# Shaping a nanobody against an archaeal cytoplasmic protein

Our starting design was a nanobody of 122 residues, and it had no clear place to sit: prediction could not settle how it met its target, a cytoplasmic protein from Candidatus Methanoperedenaceae.

The target sequence, possibly a single domain of that protein: MPVLKDIKQTIPELKPLLENDKVRLLDFKLQPGKKTAQHSHPDTAVYALNDQKLRFILPDDETKVVELKLGQAIWINAETHVVENIGKTEARGVVIELKK

The starting nanobody: QVQLQESGGGLVQPGGSLRLSCSASGSTLIPNLMGWYRQALGKQRELVANIKIDGTIDYIDSVKGRFTISRDNAKNMVYLQMNSLKPEDTAVYFCNAEVPIPGNPNIGKDYWGQGTQVTVSS

The two are predicted to dock like this:
Amino acid sequence: MPVLKDIKQTIPELKPLLENDKVRLLDFKLQPGKKTAQHSHPDTAVYALNDQKLRFILPDDETKVVELKLGQAIWINAETHVVENIGKTEARGVVIELKK
Amino acid sequence: QVQLQESGGGLVQPGGSLRLSCSASGSTLIPNLMGWYRQALGKQRELVANIKIDGTIDYIDSVKGRFTISRDNAKNMVYLQMNSLKPEDTAVYFCNAEVPIPGNPNIGKDYWGQGTQVTVSS
């Protein structure tokens, strides 16, 4: 099993907003051209706060492109990835991690 | 399974021209976006140009007016015409395609060719 860093302590791109025994909400910010460290999420909903285009890089080097418009939401099953902002502006969103 | 194959790279003098071609095979879905990236030795891969299925084109500033991207959907081809080449354009050029994932309109799979070397030397 790969050793994953605690993203809340080492990655300013994800800041806790609220946490209880059911959910953890995170504020997401990522500058154009930048990548996060590798991190893991449980099942997660993502709500876009602006138009954005991201590349998700998975541990097996598979990549996915996620393109969202302001106000769109997507579901992401539990996953380990690096997120790269391949758009031209800062990417903003709310990440809603589900517990259990 | 989409496969991308580049051709047209080579050695050229400054001020010269090259035309890169990329064929996409193995998919019944037309890519929403095709493009060219380049990676110079010791540098990160950077976008050069892309073209959407609707014809929308974007270029990095350093190549505007010198490079022209086009695509032929009937042949599943994308081209990069490179004029007025400079030593700074020396890099491996990679073809890229973003193909929609059925059932996931906001998520696409990202495909890359193996690259073709372009060398501009005096």

Every structure and binding effect we will discuss was computed, and none was measured. Each step made one swap in the template, meaning the best design so far, and was judged against it. Residues are numbered sequentially along each chain, without an antibody numbering scheme.

## 1. E98Y

We begin in the binder's CDR3 loop, where E98Y had a negative predicted effect. An acid became an aromatic ring, but neither version had a dependable pose, so no contact explained the loss.

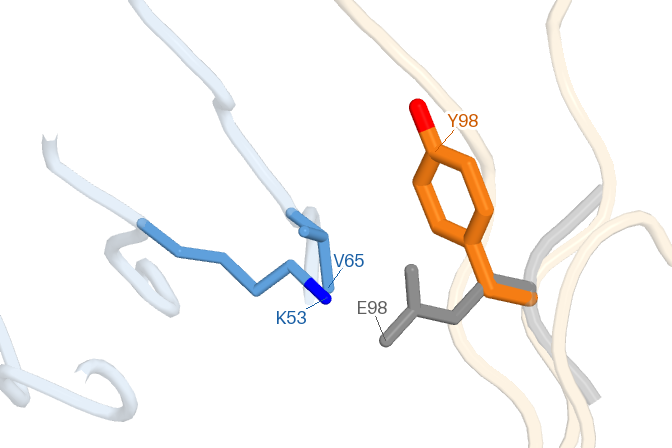
E98Y near target K53 and V65, with the old side chain gray, the new one orange and target residues blue. Only one of the repeated predictions is pictured each time, with dashes for its possible hydrogen bonds; the discussion ignores those that don't recur across predictions.

## 2. D110S

Further along CDR3, D110S gave a poorer predicted binder. Serine kept a polar group while giving up the negative charge, and the binder's placement stayed uncertain.

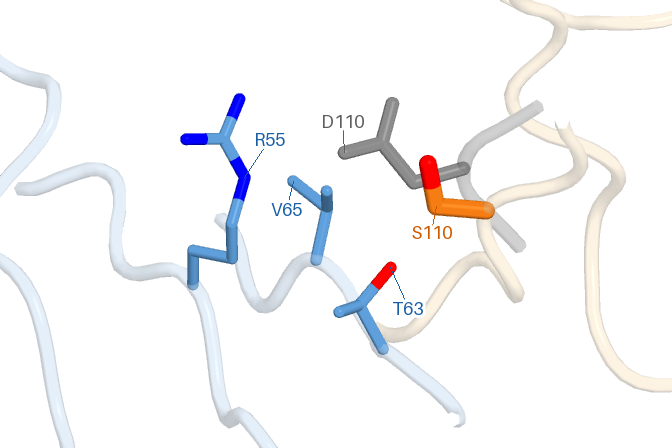
D110S with target R55, T63 and V65.

## 3. N106T

For N106T, also in CDR3, the predicted effect was negative. A branched hydroxyl side chain replaced an amide, again with no trustworthy interface to interpret.

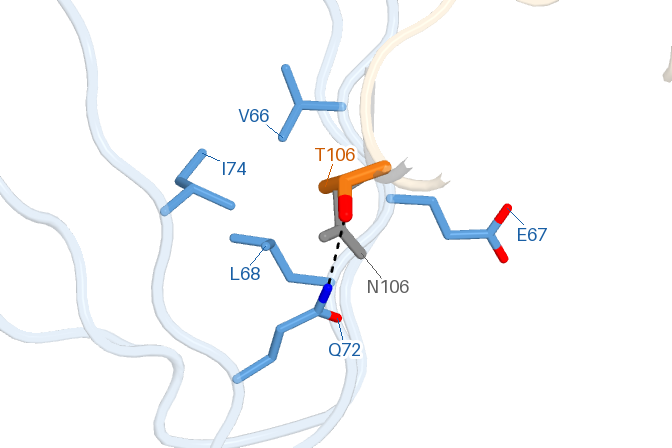
N106T beside target V66, E67, L68, Q72 and I74.

## 4. D58G

Moving to CDR2, D58G made a poorer predicted binder. Glycine removed a charge and allowed more backbone freedom, but without a settled pose we could not tell whether either mattered.

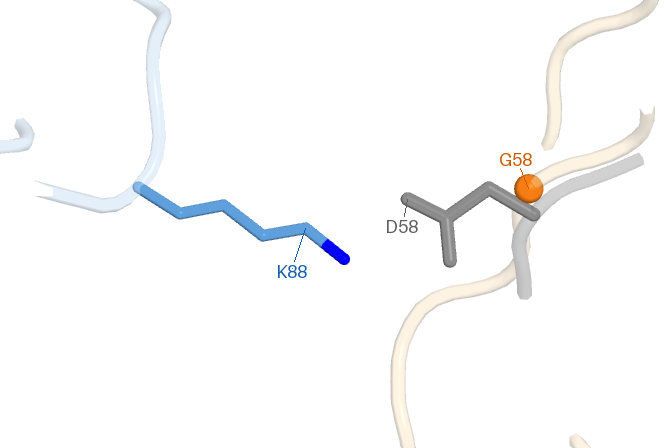
D58G and target K88.

## 5. E98Q

E98Q had a negative predicted effect, and the pose remained unresolved. Glutamine nearly matches glutamate in shape but is neutral, like the tyrosine tried earlier, so the two results hinted that this position benefited from its charge.

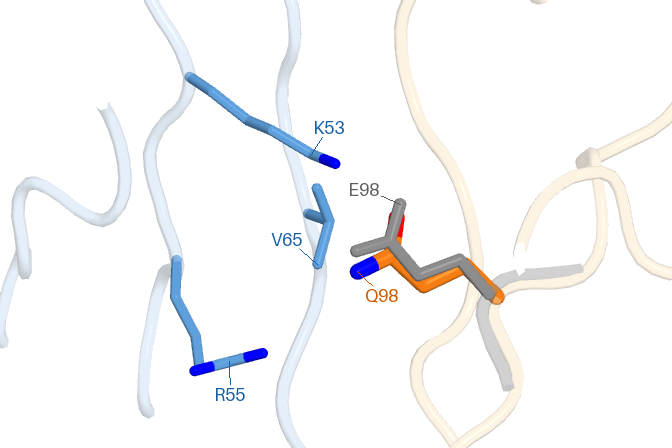
E98Q with target K53, R55 and V65.

## 6. N104R

With N104R in CDR3, the predicted effect was positive, and this design became the template. Now we had a credible pose, in which the arginine hydrogen-bonded to the backbone of target W75. Its long reach and several hydrogen-bond donors may have helped anchor the loop.

We could also see CDR3 lying along the target strand that includes T63 and V65, pairing with it backbone to backbone.

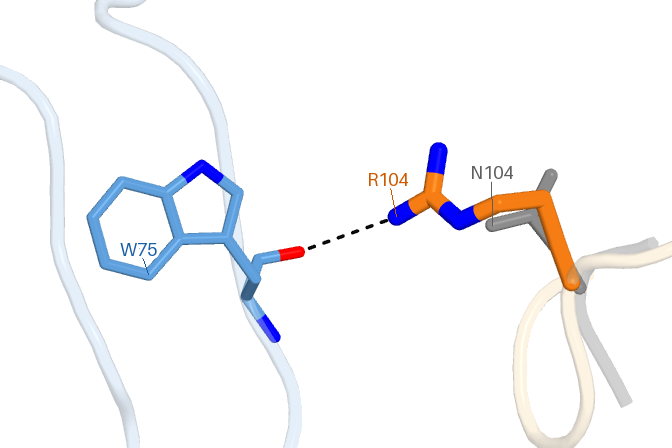
N104R next to target W75.

## 7. I107S

I107S produced a much poorer predicted binder. The binder's isoleucine had rested against target K64 and V66, and with serine the pose became uncertain again. A small polar group probably could not replace that hydrophobic cover over the valine and the lysine's carbon chain.

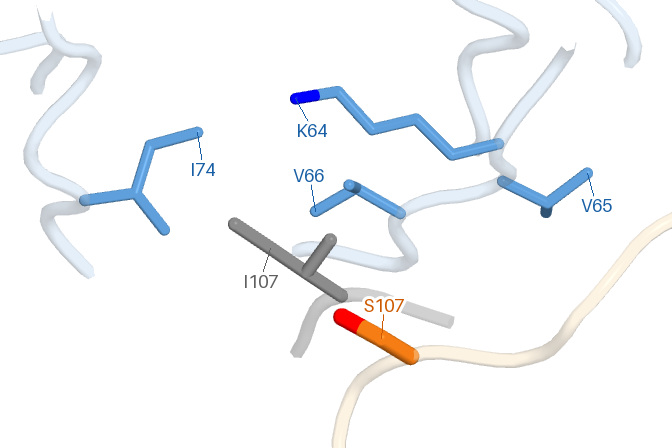
I107S among target K64, V65, V66 and I74.

## 8. D110N

The predicted effect of D110N was strongly negative. The binder's aspartate had formed a salt bridge with target R55, hydrogen-bonded to T63 through both side chain and backbone, and lain against K64 and V65. Asparagine left no reliable pose. Since the two are so close in size, the missing charge was the likely cause.

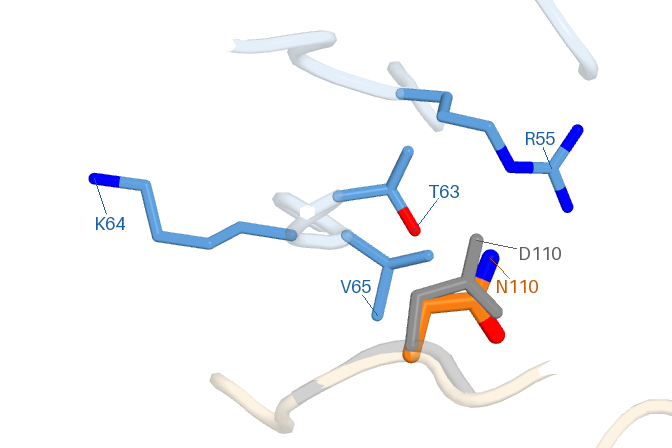
D110N laid onto the earlier design's pose, with target R55, T63, K64 and V65.

## 9. D110Q

D110Q was a poorer predicted binder than the template. It adopted a different pose, with glutamine hydrogen-bonding to target R55 and D61, pairing with the D61 backbone and touching T63. The salt bridge and the backbone pairing with T63 were gone, and neutral hydrogen bonds apparently did not make up for them.

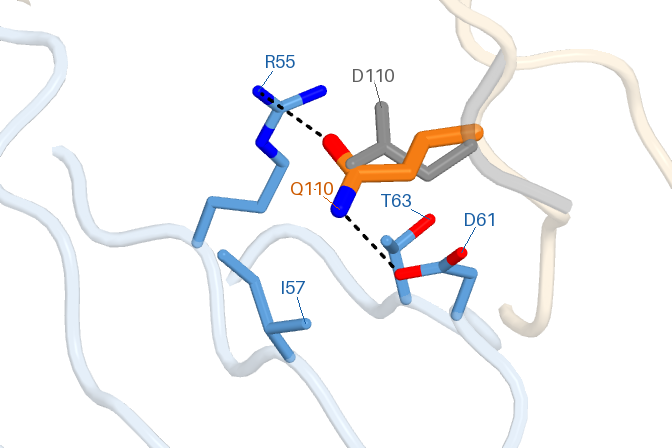
D110Q with the old binder laid onto the new pose, showing target R55, I57, D61 and T63.

## 10. G108Y

G108Y, in CDR3, gave a much better predicted binder and became the template. Glycine had offered only a backbone hydrogen bond to target V65. Tyrosine kept that bond and laid its side chain against the valine. It also suits a strand better than glycine does, which may have steadied the pairing.

Notice what happened elsewhere: binder K52, in CDR2, gained a salt bridge with target E67, and binder I107 reached target I74. Binder E98 also came near target E67, a meeting of like charges that was evidently tolerated.

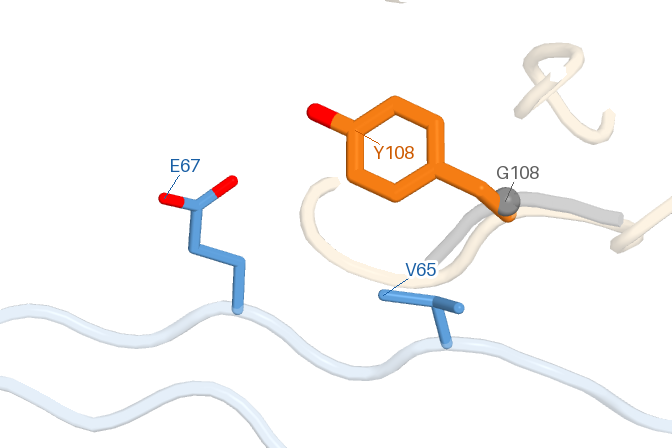
G108Y with target V65 and E67.

## 11. I107S

On this new template, I107S again had a strongly negative predicted effect. Where isoleucine had packed against target K64, V66 and I74, serine only grazed V65 and V66. Binder R104 lost its bond to target W75, and binder N106 lost contact with target L68. The close approach between binder E98 and target E67 disappeared too, to no net benefit. The isoleucine seemed to hold its neighbors in place.

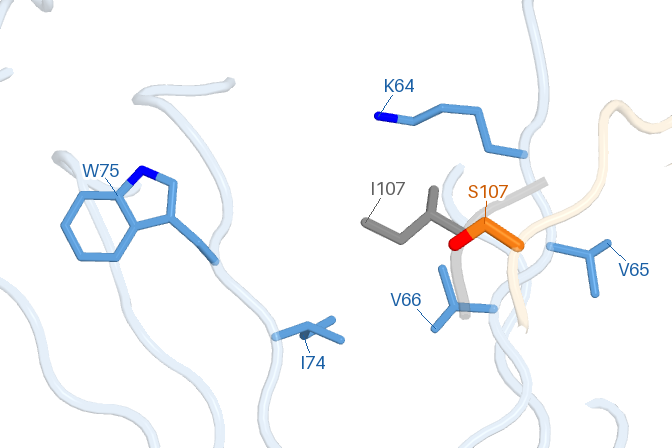
I107S with target K64, V65, V66, I74 and W75.

## 12. D110R

D110R made a far poorer predicted binder, with no dependable pose. It put a positive charge where aspartate had paired with target R55, so repulsion between the arginines was a plausible explanation.

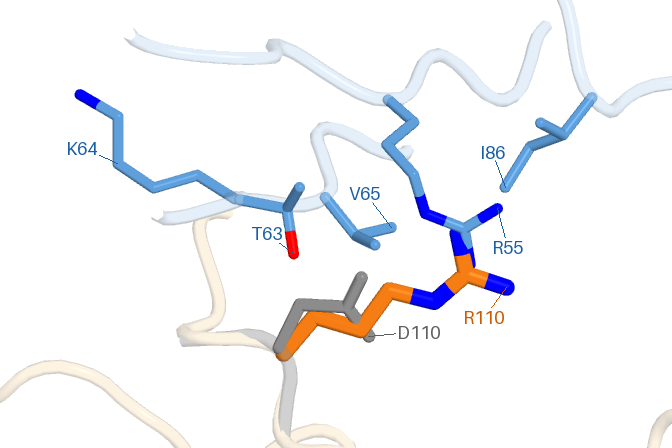
D110R laid onto the earlier design's pose, near target R55, T63, K64, V65 and I86.

## 13. Y108W

For Y108W, the predicted effect was large and negative. Tryptophan kept both the backbone bond and the packing with target V65, and additionally touched target E67. However, binder K52 lost its salt bridge to that glutamate. The larger ring may have crowded out the charge pair.

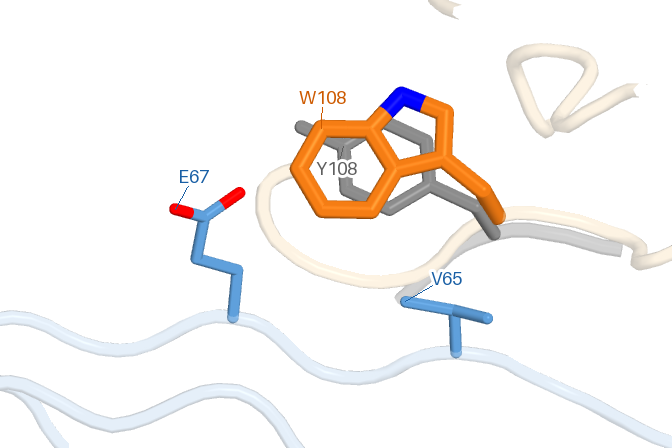
Y108W beside target V65 and E67.

## 14. I107N

I107N was a much poorer predicted binder. Isoleucine's packing on target K64, V66 and I74 gave way to an unresolved pose. Asparagine is bulkier than serine yet also failed, suggesting that this patch called for hydrophobic character.

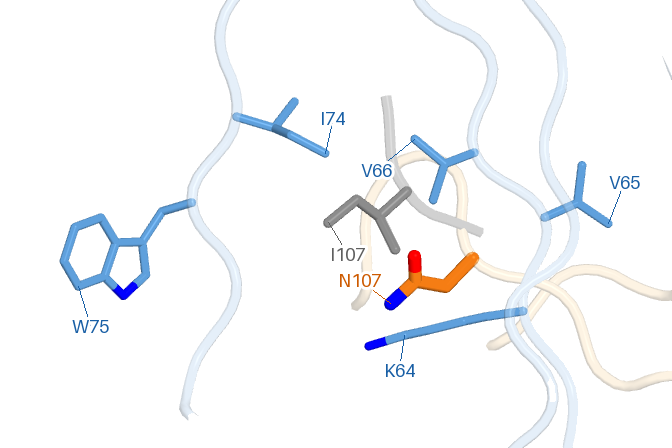
I107N among target K64, V65, V66, I74 and W75.

## 15. N106Y

The predicted effect of N106Y was roughly neutral, and the template stayed. Asparagine had hydrogen-bonded to target Q72 and the E67 backbone while touching L68 and I74. Tyrosine kept the backbone pairing with E67 and packed against L68, Q72 and I74, but gave up the side-chain hydrogen bonds. Binder I107 also lost touch with target I74. The gains and losses appeared to cancel.

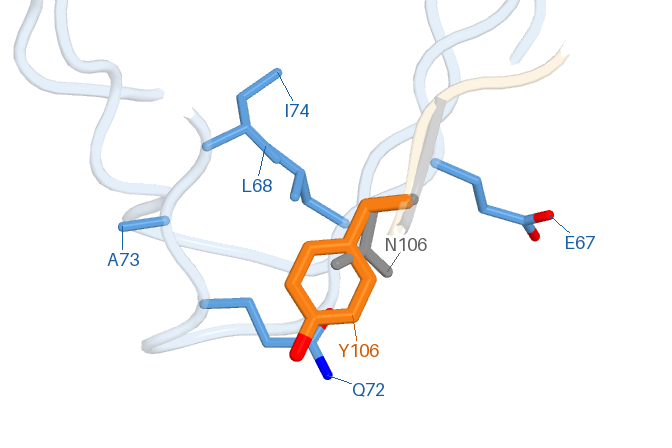
N106Y with target E67, L68, Q72, A73 and I74.

## 16. D110E

D110E had a positive predicted effect and was carried forward. Glutamate preserved the salt bridge with target R55 and the hydrogen bonds to T63, and its packing shifted from T63, K64 and V65 to R55, T63 and V65. Elsewhere, binder N106 lost contact with target I74, as did binder W112 with target R55. The extra carbon may have let the acid meet the arginine more comfortably, though the contacts alone did not establish why it helped.

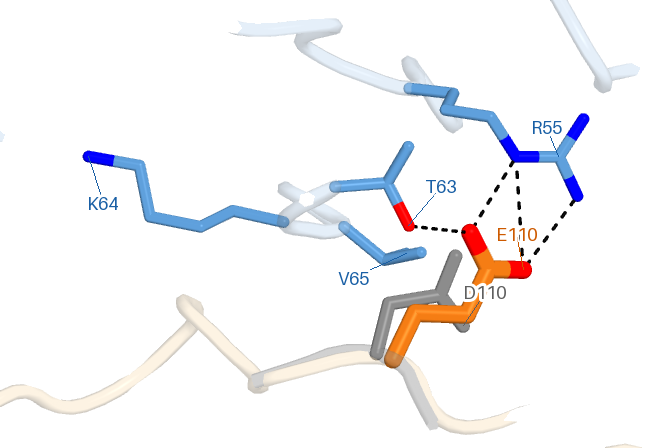
D110E with target R55, T63, K64 and V65.

## 17. E110L

E110L yielded a far poorer predicted binder, in a different pose. Leucine touched target T63 and paired with the D61 backbone, losing the R55 salt bridge and the hydrogen bonds to T63. As with glutamine, removing the acid seemed to let the loop slip along the target.

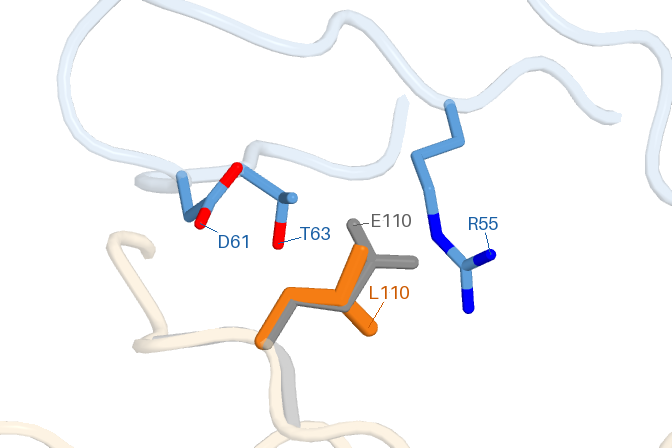
E110L with the old binder laid onto the new pose, showing target R55, D61 and T63.

## What this target wants from a binder

The best design was N104R+G108Y+D110E, a far better predicted binder than the start, with a confidently modelled interface.

Its sequence: QVQLQESGGGLVQPGGSLRLSCSASGSTLIPNLMGWYRQALGKQRELVANIKIDGTIDYIDSVKGRFTISRDNAKNMVYLQMNSLKPEDTAVYFCNAEVPIPGRPNIYKEYWGQGTQVTVSS

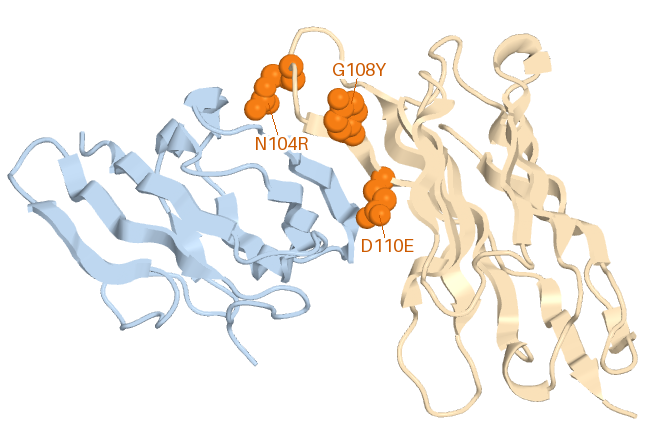
The final complex, with the target pale blue, the binder pale orange and side chains that differ from the start as orange spheres.

The predictions favored a CDR3 that ran alongside a target strand, with binder positions 106, 108 and 110 pairing backbone to backbone with target E67, V65 and T63. On that foundation, they favored an acid at 110 facing target R55, preferably glutamate, and a hydrophobic isoleucine at 107 covering target K64 and V66. Tyrosine did best at 108, and arginine at 104 reached the backbone of target W75. At 106, asparagine and tyrosine did about equally well.

Around this core, binder K52, D58, E98 and K109 formed salt bridges with target E67, K88, K53 and E62, respectively, and framework Y37 hydrogen-bonded to target R55. Of these binder positions, only 58 and 98 were varied, before any pose was clear, and both did better as acids.

So the predictions argued against a neutral or positive residue at 110, a small polar one at 107, threonine at 106, and a ring as large as tryptophan at 108. They favored keeping the strands paired, the hydrophobic patch covered and the target's nearby charges matched.